Interviewer: The most distinctive residue at this site is the serine that ends the target chain. The target is 5-hydroxyisourate hydrolase from Salmonella dublin, and the binder is a 124-residue nanobody.

The target sequence: AGNNILSVHILDQQTGKPAPGVEVVLEQKKDNGWTQLNTGHTDQDGRIKALWPEKAAAPGDYRVIFKTGQYFESKKLDTFFPEIPVEFHISKTNEHYHVPLLLSQYGYSTYRGS

The starting binder, numbered sequentially rather than by an antibody scheme: QVQLQESGGGLVQAGGSLRLSCTTSGFVSRYYTISWFRQAPGEEREFVGAIDWLGGRTDYADSVKGRFTISRDNAKNTFYLQMNSLKTEDTAVYYCAKSDFSLLLRAERLYDYWGQGTQVTVSS

Modelled complex:
């Protein structure tokens, strides 16, 4: 695992290349909605290596929102998805969590990575 | 933690064969790609081939196509590179690598975890 609790990685399946400059927002689930914990932009390899903020993690439900609509808009391409929220559960706070996104204009895949 | 360890390198005559092994551990997810890369002295690391996590799809660099085969043994958490009809230009340090993407990928920057490498030397 890496130094940070949470990392993400975006591959643009249409070009076969990483998707740089994509905003990703981390939120924590609360009783009445979501609280933003952090935001970042993918680097030129399509990664955010350290998306978890400088605070201790608590077990619970979280989500990352990949702002992929902005990414396609900047390329003057249509997309079905204004953004892509991915909800996940953290039960063990001493583990590394990785969320890869395989991205296309009209489809995507995601899963827990290593 | 994710670990990869290559073995099986050595000295072989041109026209000969070797089988390299990549023993893996610490995989959290079954969604990944395993690849082999190689690096000759003074050169950049180059793609050799890749296999998806199910073992059903493979991709090979043109320079090794038809001579090299990647396979998987799920029971042993091990991937293999069978190298046949070896040539002196195949001399290099061979690395296995893992990507968190479950696509056949050629670019080394898309691979997150790397072994230490194993030397293959092909004599004329």
């Amino acid at each position: 695992a890496g130094n940070n609790i949470l990392s993400v990685h975006i591959l643009d399946q249409q070009t076969g290349k990483p998707a740089p400059g994509v905003e990703v927002v981390l939120e924590q689930k609360k009783d009445n909605g979501w609280t933003q914990l952090n935001t970042g932009h993918t680097d030129q390899d399509g990664r955010i290596k350290a998306l978890w903020p400088e605070k201790a993690a608590a077990p619970g439900d979280y989500r990352v929102i990949f702002k992929t609509g902005q990414y396609f808009e900047s390329k003057k391409l249509d997309t079905f998805f204004p953004e892509i929220p991915v909800e996940f559960h953290i039960s063990k706070t001493n583990e590394h969590y990785h969320v890869p996104l395989l991205l296309s204009q009209y489809g995507y895949s995601t899963y827990r990575g290593s | 933690q994710v670990q990869l360890q290559e073995s099986g390198g050595g000295l072989v005559q041109a026209g000969g064969s070797l089988r390299l092994s990549c023993t893996t551990s610490g995989f959290v997810s079954r969604y990944y790609t395993i690849s082999w890369f190689r690096q000759a002295p003074g050169e950049e690391r180059e793609f050799v081939g890749a296999i998806d996590w199910l073992g059903g799809r493979t991709d090979y660099a043109d320079s090794v196509k038809g001579r090299f085969t990647i396979s998987r043994d799920n029971a042993k958490n091990t991937f293999y590179l069978q190298m046949n009809s070896l040539k002196t230009e195949d001399t290099a340090v061979y690395y296995c690598a893992k990507s968190d993407f479950s696509l056949l990928l050629r670019a080394e920057r898309l691979y997150d975890y790397w072994g230490q490498g194993t030397q293959v030397t092909v004599s004329s």

How does the binder meet that serine?

Designer: Every structure and binding change here is a computed prediction, with nothing measured in a lab. The serine, target S114, forms hydrogen bonds with binder V28, K98, D100 and Y113. Nearby, binder F101 lies against strands carrying target H9, I10, L11, P100 and L102, and binder D112 pairs with target R47.

Interviewer: Binder Y31, in CDR1, rests against target Y111. What happens to predicted affinity with Y31M?

Designer: It falls sharply, and the binder has no reliable placement. A flexible methionine may be a poor substitute for one ring resting on another. Y31 stays.

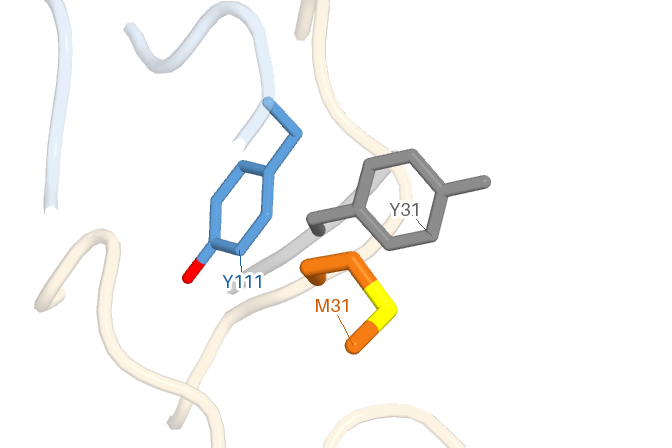
Y31M beside target Y111, with the old side chain gray, the new one orange and target residues blue. These views use one predicted model apiece and draw its polar contacts as dashes; the discussion ignores those that don't recur across predictions.

Interviewer: Does Y31H + L54R improve the fit? It changes that same ring and a CDR2 leucine with no lasting target contact.

Designer: No, predicted binding worsens, and the pair is dropped. H31 still meets target Y111, but binder V28 and S29 lose their hydrogen bonds to the target's tail. This step alone cannot say which edit is responsible.

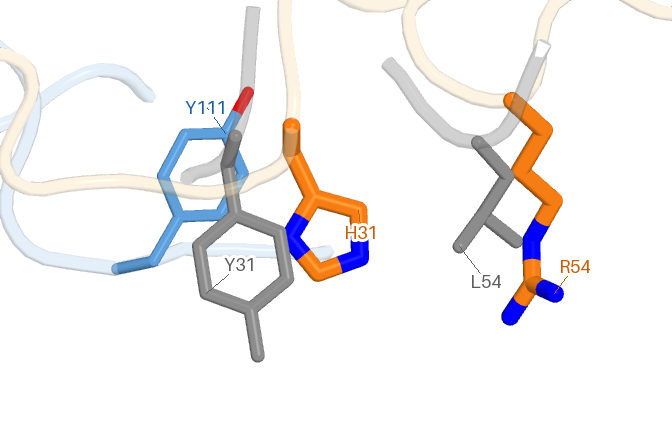
Y31H + L54R, shown with target Y111.

Interviewer: Could Y31H + A107E give a tighter hold? Binder A107, in CDR3, has no consistent partner.

Designer: Yes, the predicted hold is slightly tighter, making this the best design so far. H31 keeps the ring contact, E107 forms a salt bridge with target K17, and binder R109 reaches target Q44 and D45. The new charge pair plausibly helps, though the edits arrive together.

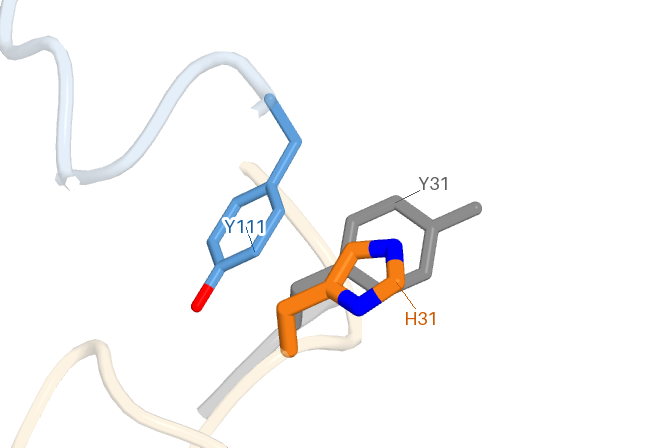
The Y31H edit next to target Y111.

Interviewer: Binder D100, in CDR3, touches target H98 and G113 and hydrogen-bonds to target Y111 and S114. Does D100N outperform the best design so far?

Designer: No, it is predicted to do far worse, with no dependable pose. Asparagine has nearly the same shape, so the lost charge or altered hydrogen bonding may matter. D100 stays.

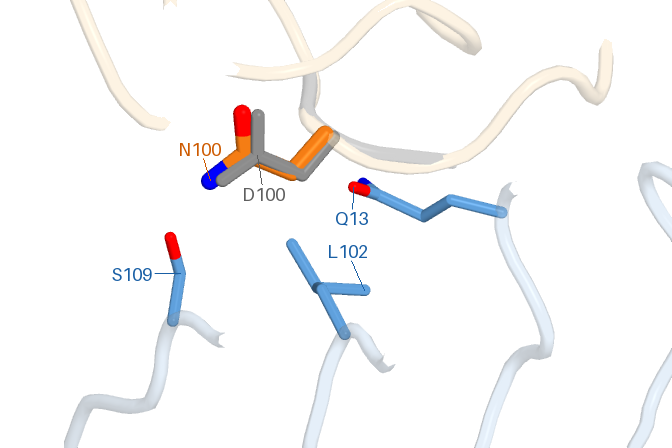
D100N, with the old binder laid onto the new pose, and target Q13, L102 and S109.

Interviewer: What happens to affinity when H31W enlarges the binder's ring against target Y111?

Designer: Predicted affinity falls, so H31 remains. Tryptophan still touches that tyrosine, and binder D100 even gains a hydrogen bond to target H98. The contacts don't explain the decline.

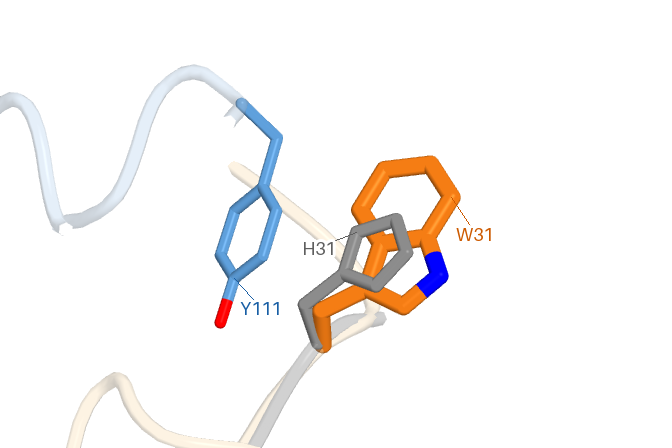
H31W alongside target Y111.

Interviewer: Does D100E improve complementarity where the binder's aspartate sits between target H98 and the tail?

Designer: No, modelled binding worsens, and the edit is set aside. Glutamate keeps the charge and most partners, but binder V28 loses contact with target R112, and binder Y113 no longer nestles against target S114. The extra length may nudge the tail out of place.

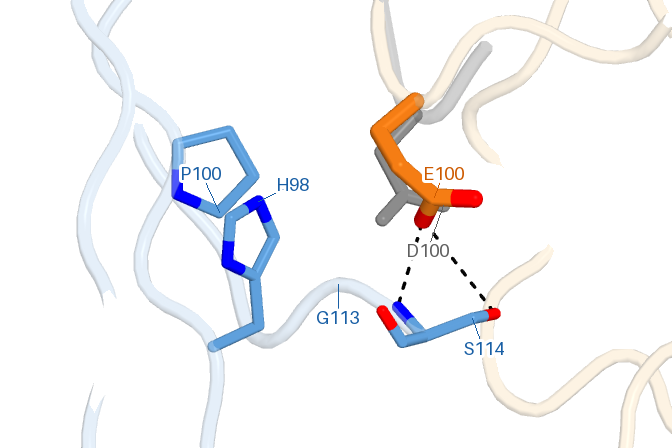
D100E among target H98, P100, G113 and S114.

Interviewer: In CDR3, L103 touches target L102, while R109 meets target P18, Q44 and R47 and forms a salt bridge with target D45. Could L103Y + R109I tighten the hold?

Designer: No, the predicted hold is much looser, with no trustworthy pose, and neither edit is kept. Tyrosine's bulk or isoleucine's short reach could be the cause.

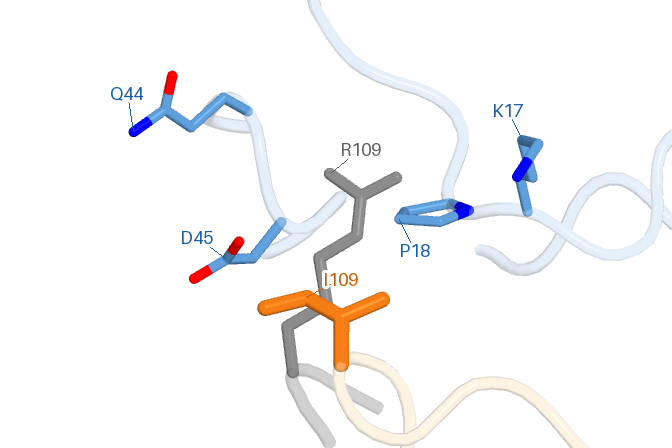
The R109I edit with target K17, P18, Q44 and D45.

Interviewer: R109W + D112L replaces the CDR3 residues that pair with target D45 and R47. Does it beat the best design so far?

Designer: No, they are predicted to perform alike, so the charged residues stay. W109 spreads over target H9, L11, K17, P18 and D45, and L112 touches target H9, R47 and H98. Broader packing apparently makes up for the lost salt bridges.

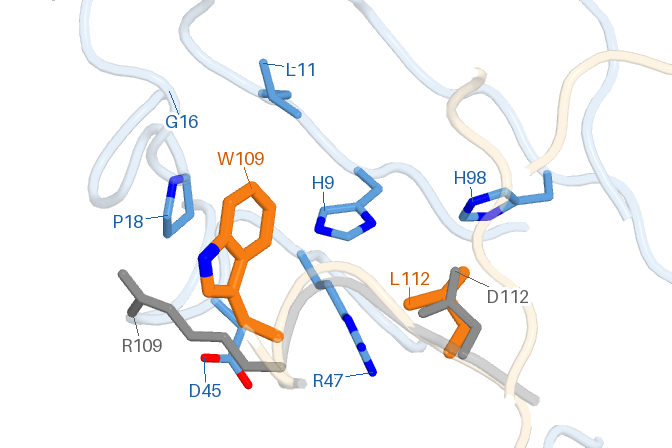
R109W + D112L amid target H9, L11, G16, P18, D45, R47 and H98.

Interviewer: Binder V28, in CDR1, lies against target R112 and S114, on the tail that D100 also touches. What does V28Y + D100T do to affinity?

Designer: Computed affinity falls, and both edits are discarded. The new residues keep the same partners, but binder S29 and K98 lose their original hydrogen bonds to the tail. Either edit could be responsible. A pose survives with neutral threonine, so charge alone probably doesn't explain D100N.

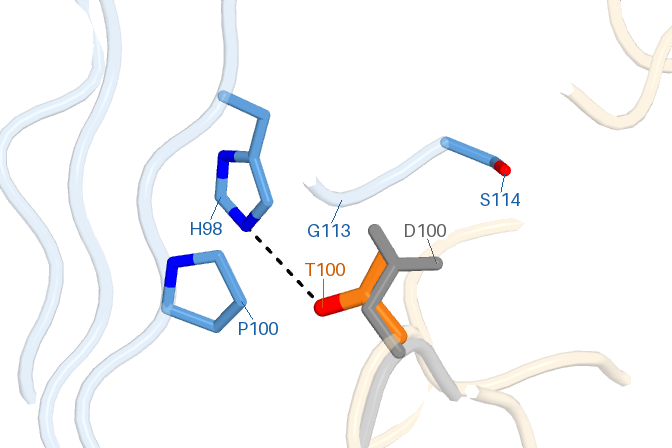
The D100T edit with target H98, P100, G113 and S114.

Interviewer: Binder L110, in CDR3, sits against target L11 and P18. Does L110D improve the fit?

Designer: No, predicted binding is far worse, and no convincing arrangement emerges. Burying a carboxylate against those nonpolar side chains would likely strip away its water with little in return. L110 stays.

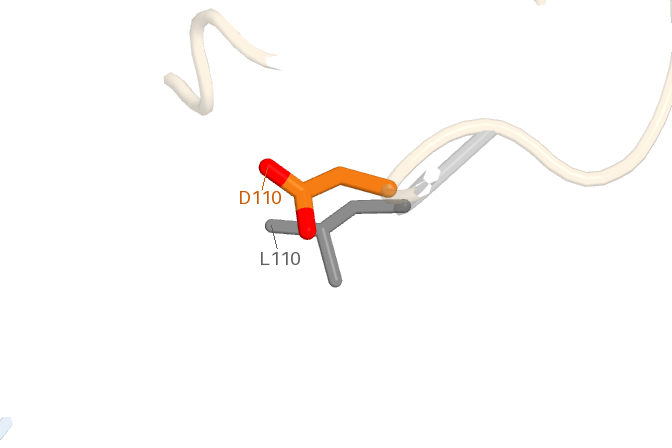
L110D, with the old binder laid onto the new pose and no target residue near enough to draw.

Interviewer: Could H31Y, restoring the binder's original ring against target Y111, give a tighter hold?

Designer: No, the modelled hold stays similar, and H31 is retained. Tyrosine meets the same partner. Since the rings seem interchangeable here, A107E probably supplies the earlier slight gain, and L54R is the likelier cause of its pair's decline.

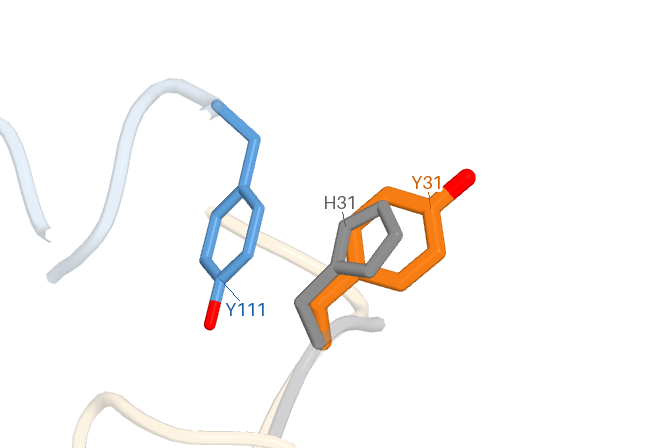
H31Y beside target Y111.

Interviewer: Binder S99 has no regular target contact, but adjoins D100, which meets target H98 and the tail. Does S99G + D100E outperform the best design so far?

Designer: No, it falls far behind in the prediction and is dropped. D100E alone keeps a credible pose and this pair doesn't, so glycine may add to the damage by loosening CDR3.

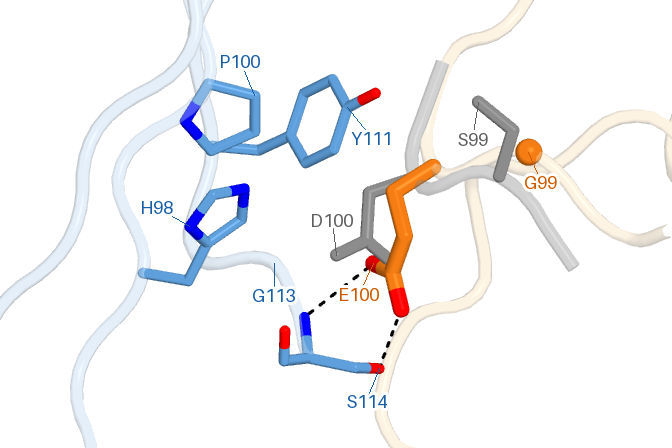
S99G + D100E with target H98, P100, Y111, G113 and S114.

Interviewer: Binder S29, in CDR1, hydrogen-bonds to the backbone of target R112. What happens to affinity with S29K?

Designer: Predicted affinity drops steeply, and the binder's position becomes uncertain. Lysine may be too long for that close approach, and it would bring positive charge near an arginine. S29 stays.

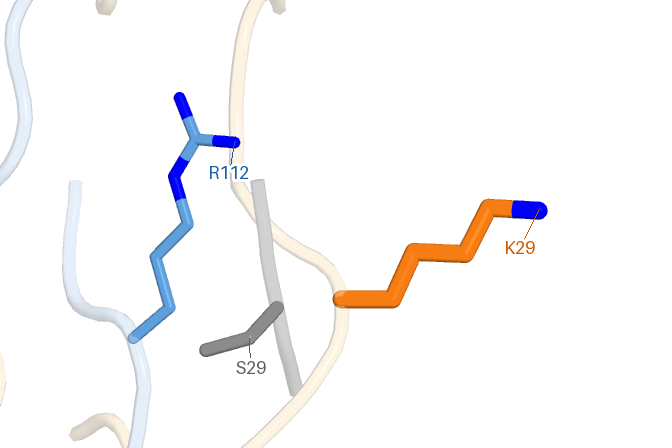
S29K next to target R112.

Interviewer: Binder T33, also in CDR1, makes no persistent contact with the target. Does T33S improve complementarity?

Designer: Yes, predicted binding improves, and this becomes the best design so far. S33 has no steady partner either, but binder D100 gains a hydrogen bond to target H98 while letting go of target G113 and S114. Removing a methyl group may let the loops settle differently.

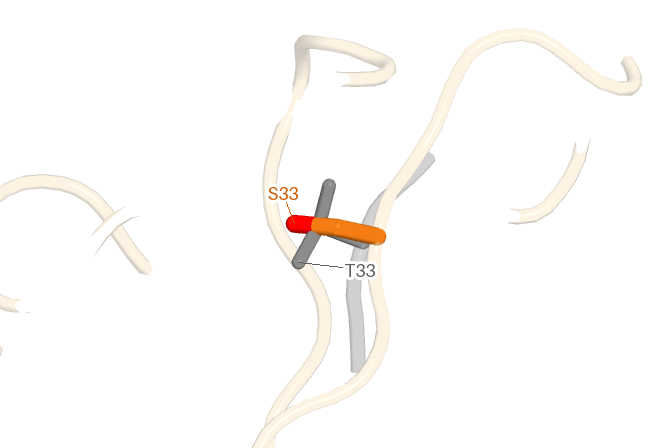
T33S, with no target residue close enough to draw.

Interviewer: Binder D100 now hydrogen-bonds to target H9, H98 and Y111 and touches target P100. Could D100N tighten the hold in this setting?

Designer: No, the predicted hold is again far looser, without a reliable pose, so D100 remains. Asparagine swaps an acceptor oxygen for a donor group and removes the charge, which may suit those histidines poorly.

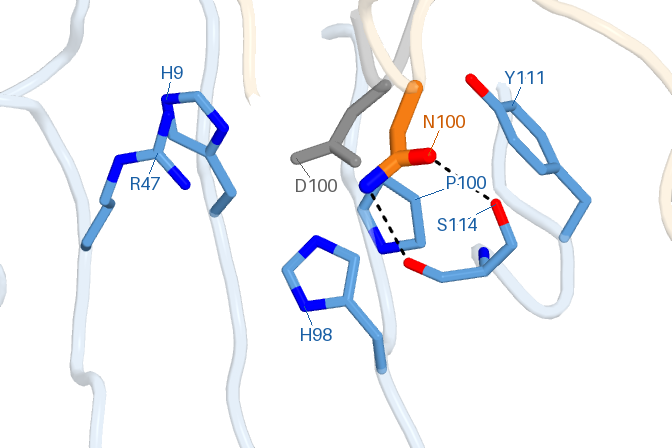
D100N among target H9, R47, H98, P100, Y111 and S114.

Interviewer: Binder V28 still rests on target R112 and S114. Does V28I outperform the best design so far?

Designer: Yes, it is predicted to bind better and is carried forward. I28 touches target R112 and keeps its backbone hydrogen bond to target S114. The extra carbon may fill space more snugly, but no new contact accounts for the gain.

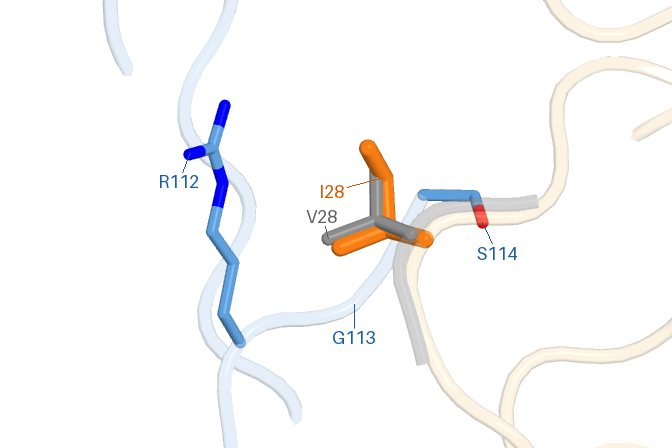
V28I beside target R112, G113 and S114.

Interviewer: What happens to affinity with R109T, where the binder's arginine spans target P18, Q44, D45 and R47?

Designer: Modelled affinity falls, so R109 stays. Threonine retains only the backbone hydrogen bond to target R47. Together with the paired edits involving tryptophan and isoleucine, this suggests the position needs enough reach to cover target P18 and D45.

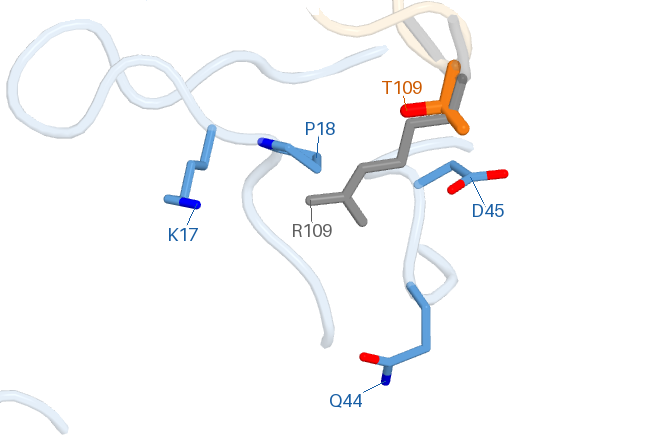
R109T with target K17, P18, Q44 and D45.

Interviewer: Binder F101, in CDR3, covers target H9, L11, P100 and L102. Does F101L improve the fit?

Designer: No, computed binding worsens greatly, and F101 is kept. Leucine misses target P100, while binder L103 and L110 slip off target L102 and L11, respectively. The broad, flat ring probably both fills this patch and supports its neighbours.

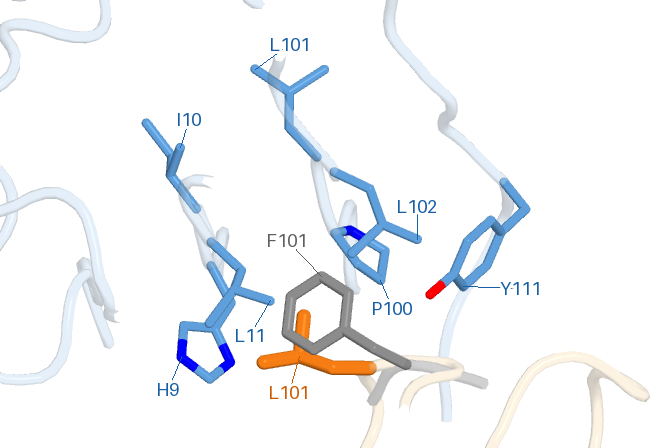
F101L amid target H9, I10, L11, P100, L101, L102 and Y111.

Interviewer: Binder L105, also in CDR3, touches target L11. Could L105W give a tighter hold?

Designer: No, the expected hold is much looser, and L105 stays. Tryptophan reaches target G16 as well as L11, but binder E107 loses its salt bridge to target K17, and binder L103 and L110 lose nonpolar contacts. The bulk seems to displace the surrounding loop.

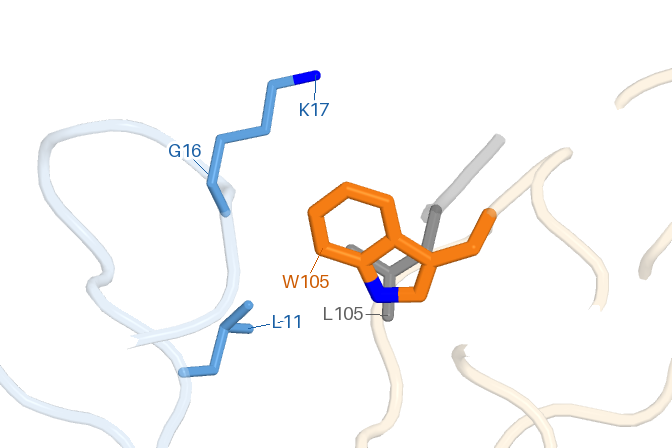
L105W beside target L11, G16 and K17.

Interviewer: Which design comes out best overall?

Designer: The one carrying V28I + Y31H + T33S + A107E. It is predicted to bind far better than the start, though confidence in its modelled interface is moderate.

Its sequence: QVQLQESGGGLVQAGGSLRLSCTTSGFISRHYSISWFRQAPGEEREFVGAIDWLGGRTDYADSVKGRFTISRDNAKNTFYLQMNSLKTEDTAVYYCAKSDFSLLLREERLYDYWGQGTQVTVSS

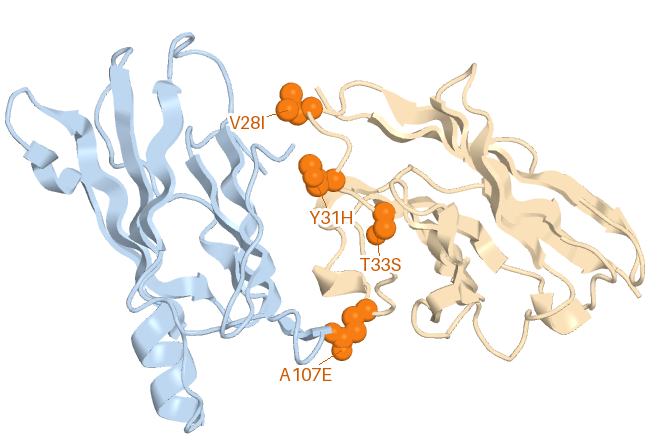
The whole final complex, with the target pale blue, the binder pale orange and side chains that differ from the start as orange spheres.

Interviewer: So what does this target want from a binder?

Designer: The predictions favor a nonpolar CDR3 core over target L11, P18, P100 and L102, made of phenylalanine at binder position 101 and leucines at 103, 105 and 110. Beside it, they favor aspartate at 100, facing target H9 and H98. Around the edge, binder E107, R109 and D112 complement target K17, D45 and R47, although W109 with L112 does about as well.

Along the target's tail, they favor isoleucine at binder position 28, serine at 29, and histidine or tyrosine at 31, with binder K98 and Y113 bonding to the terminal serine. Serine at binder position 33 seems to help indirectly. They argue against replacing the binder's D100, shrinking F101 or R109, putting tryptophan at 105 or 31, or placing methionine at 31, lysine at 29 or aspartate at 110.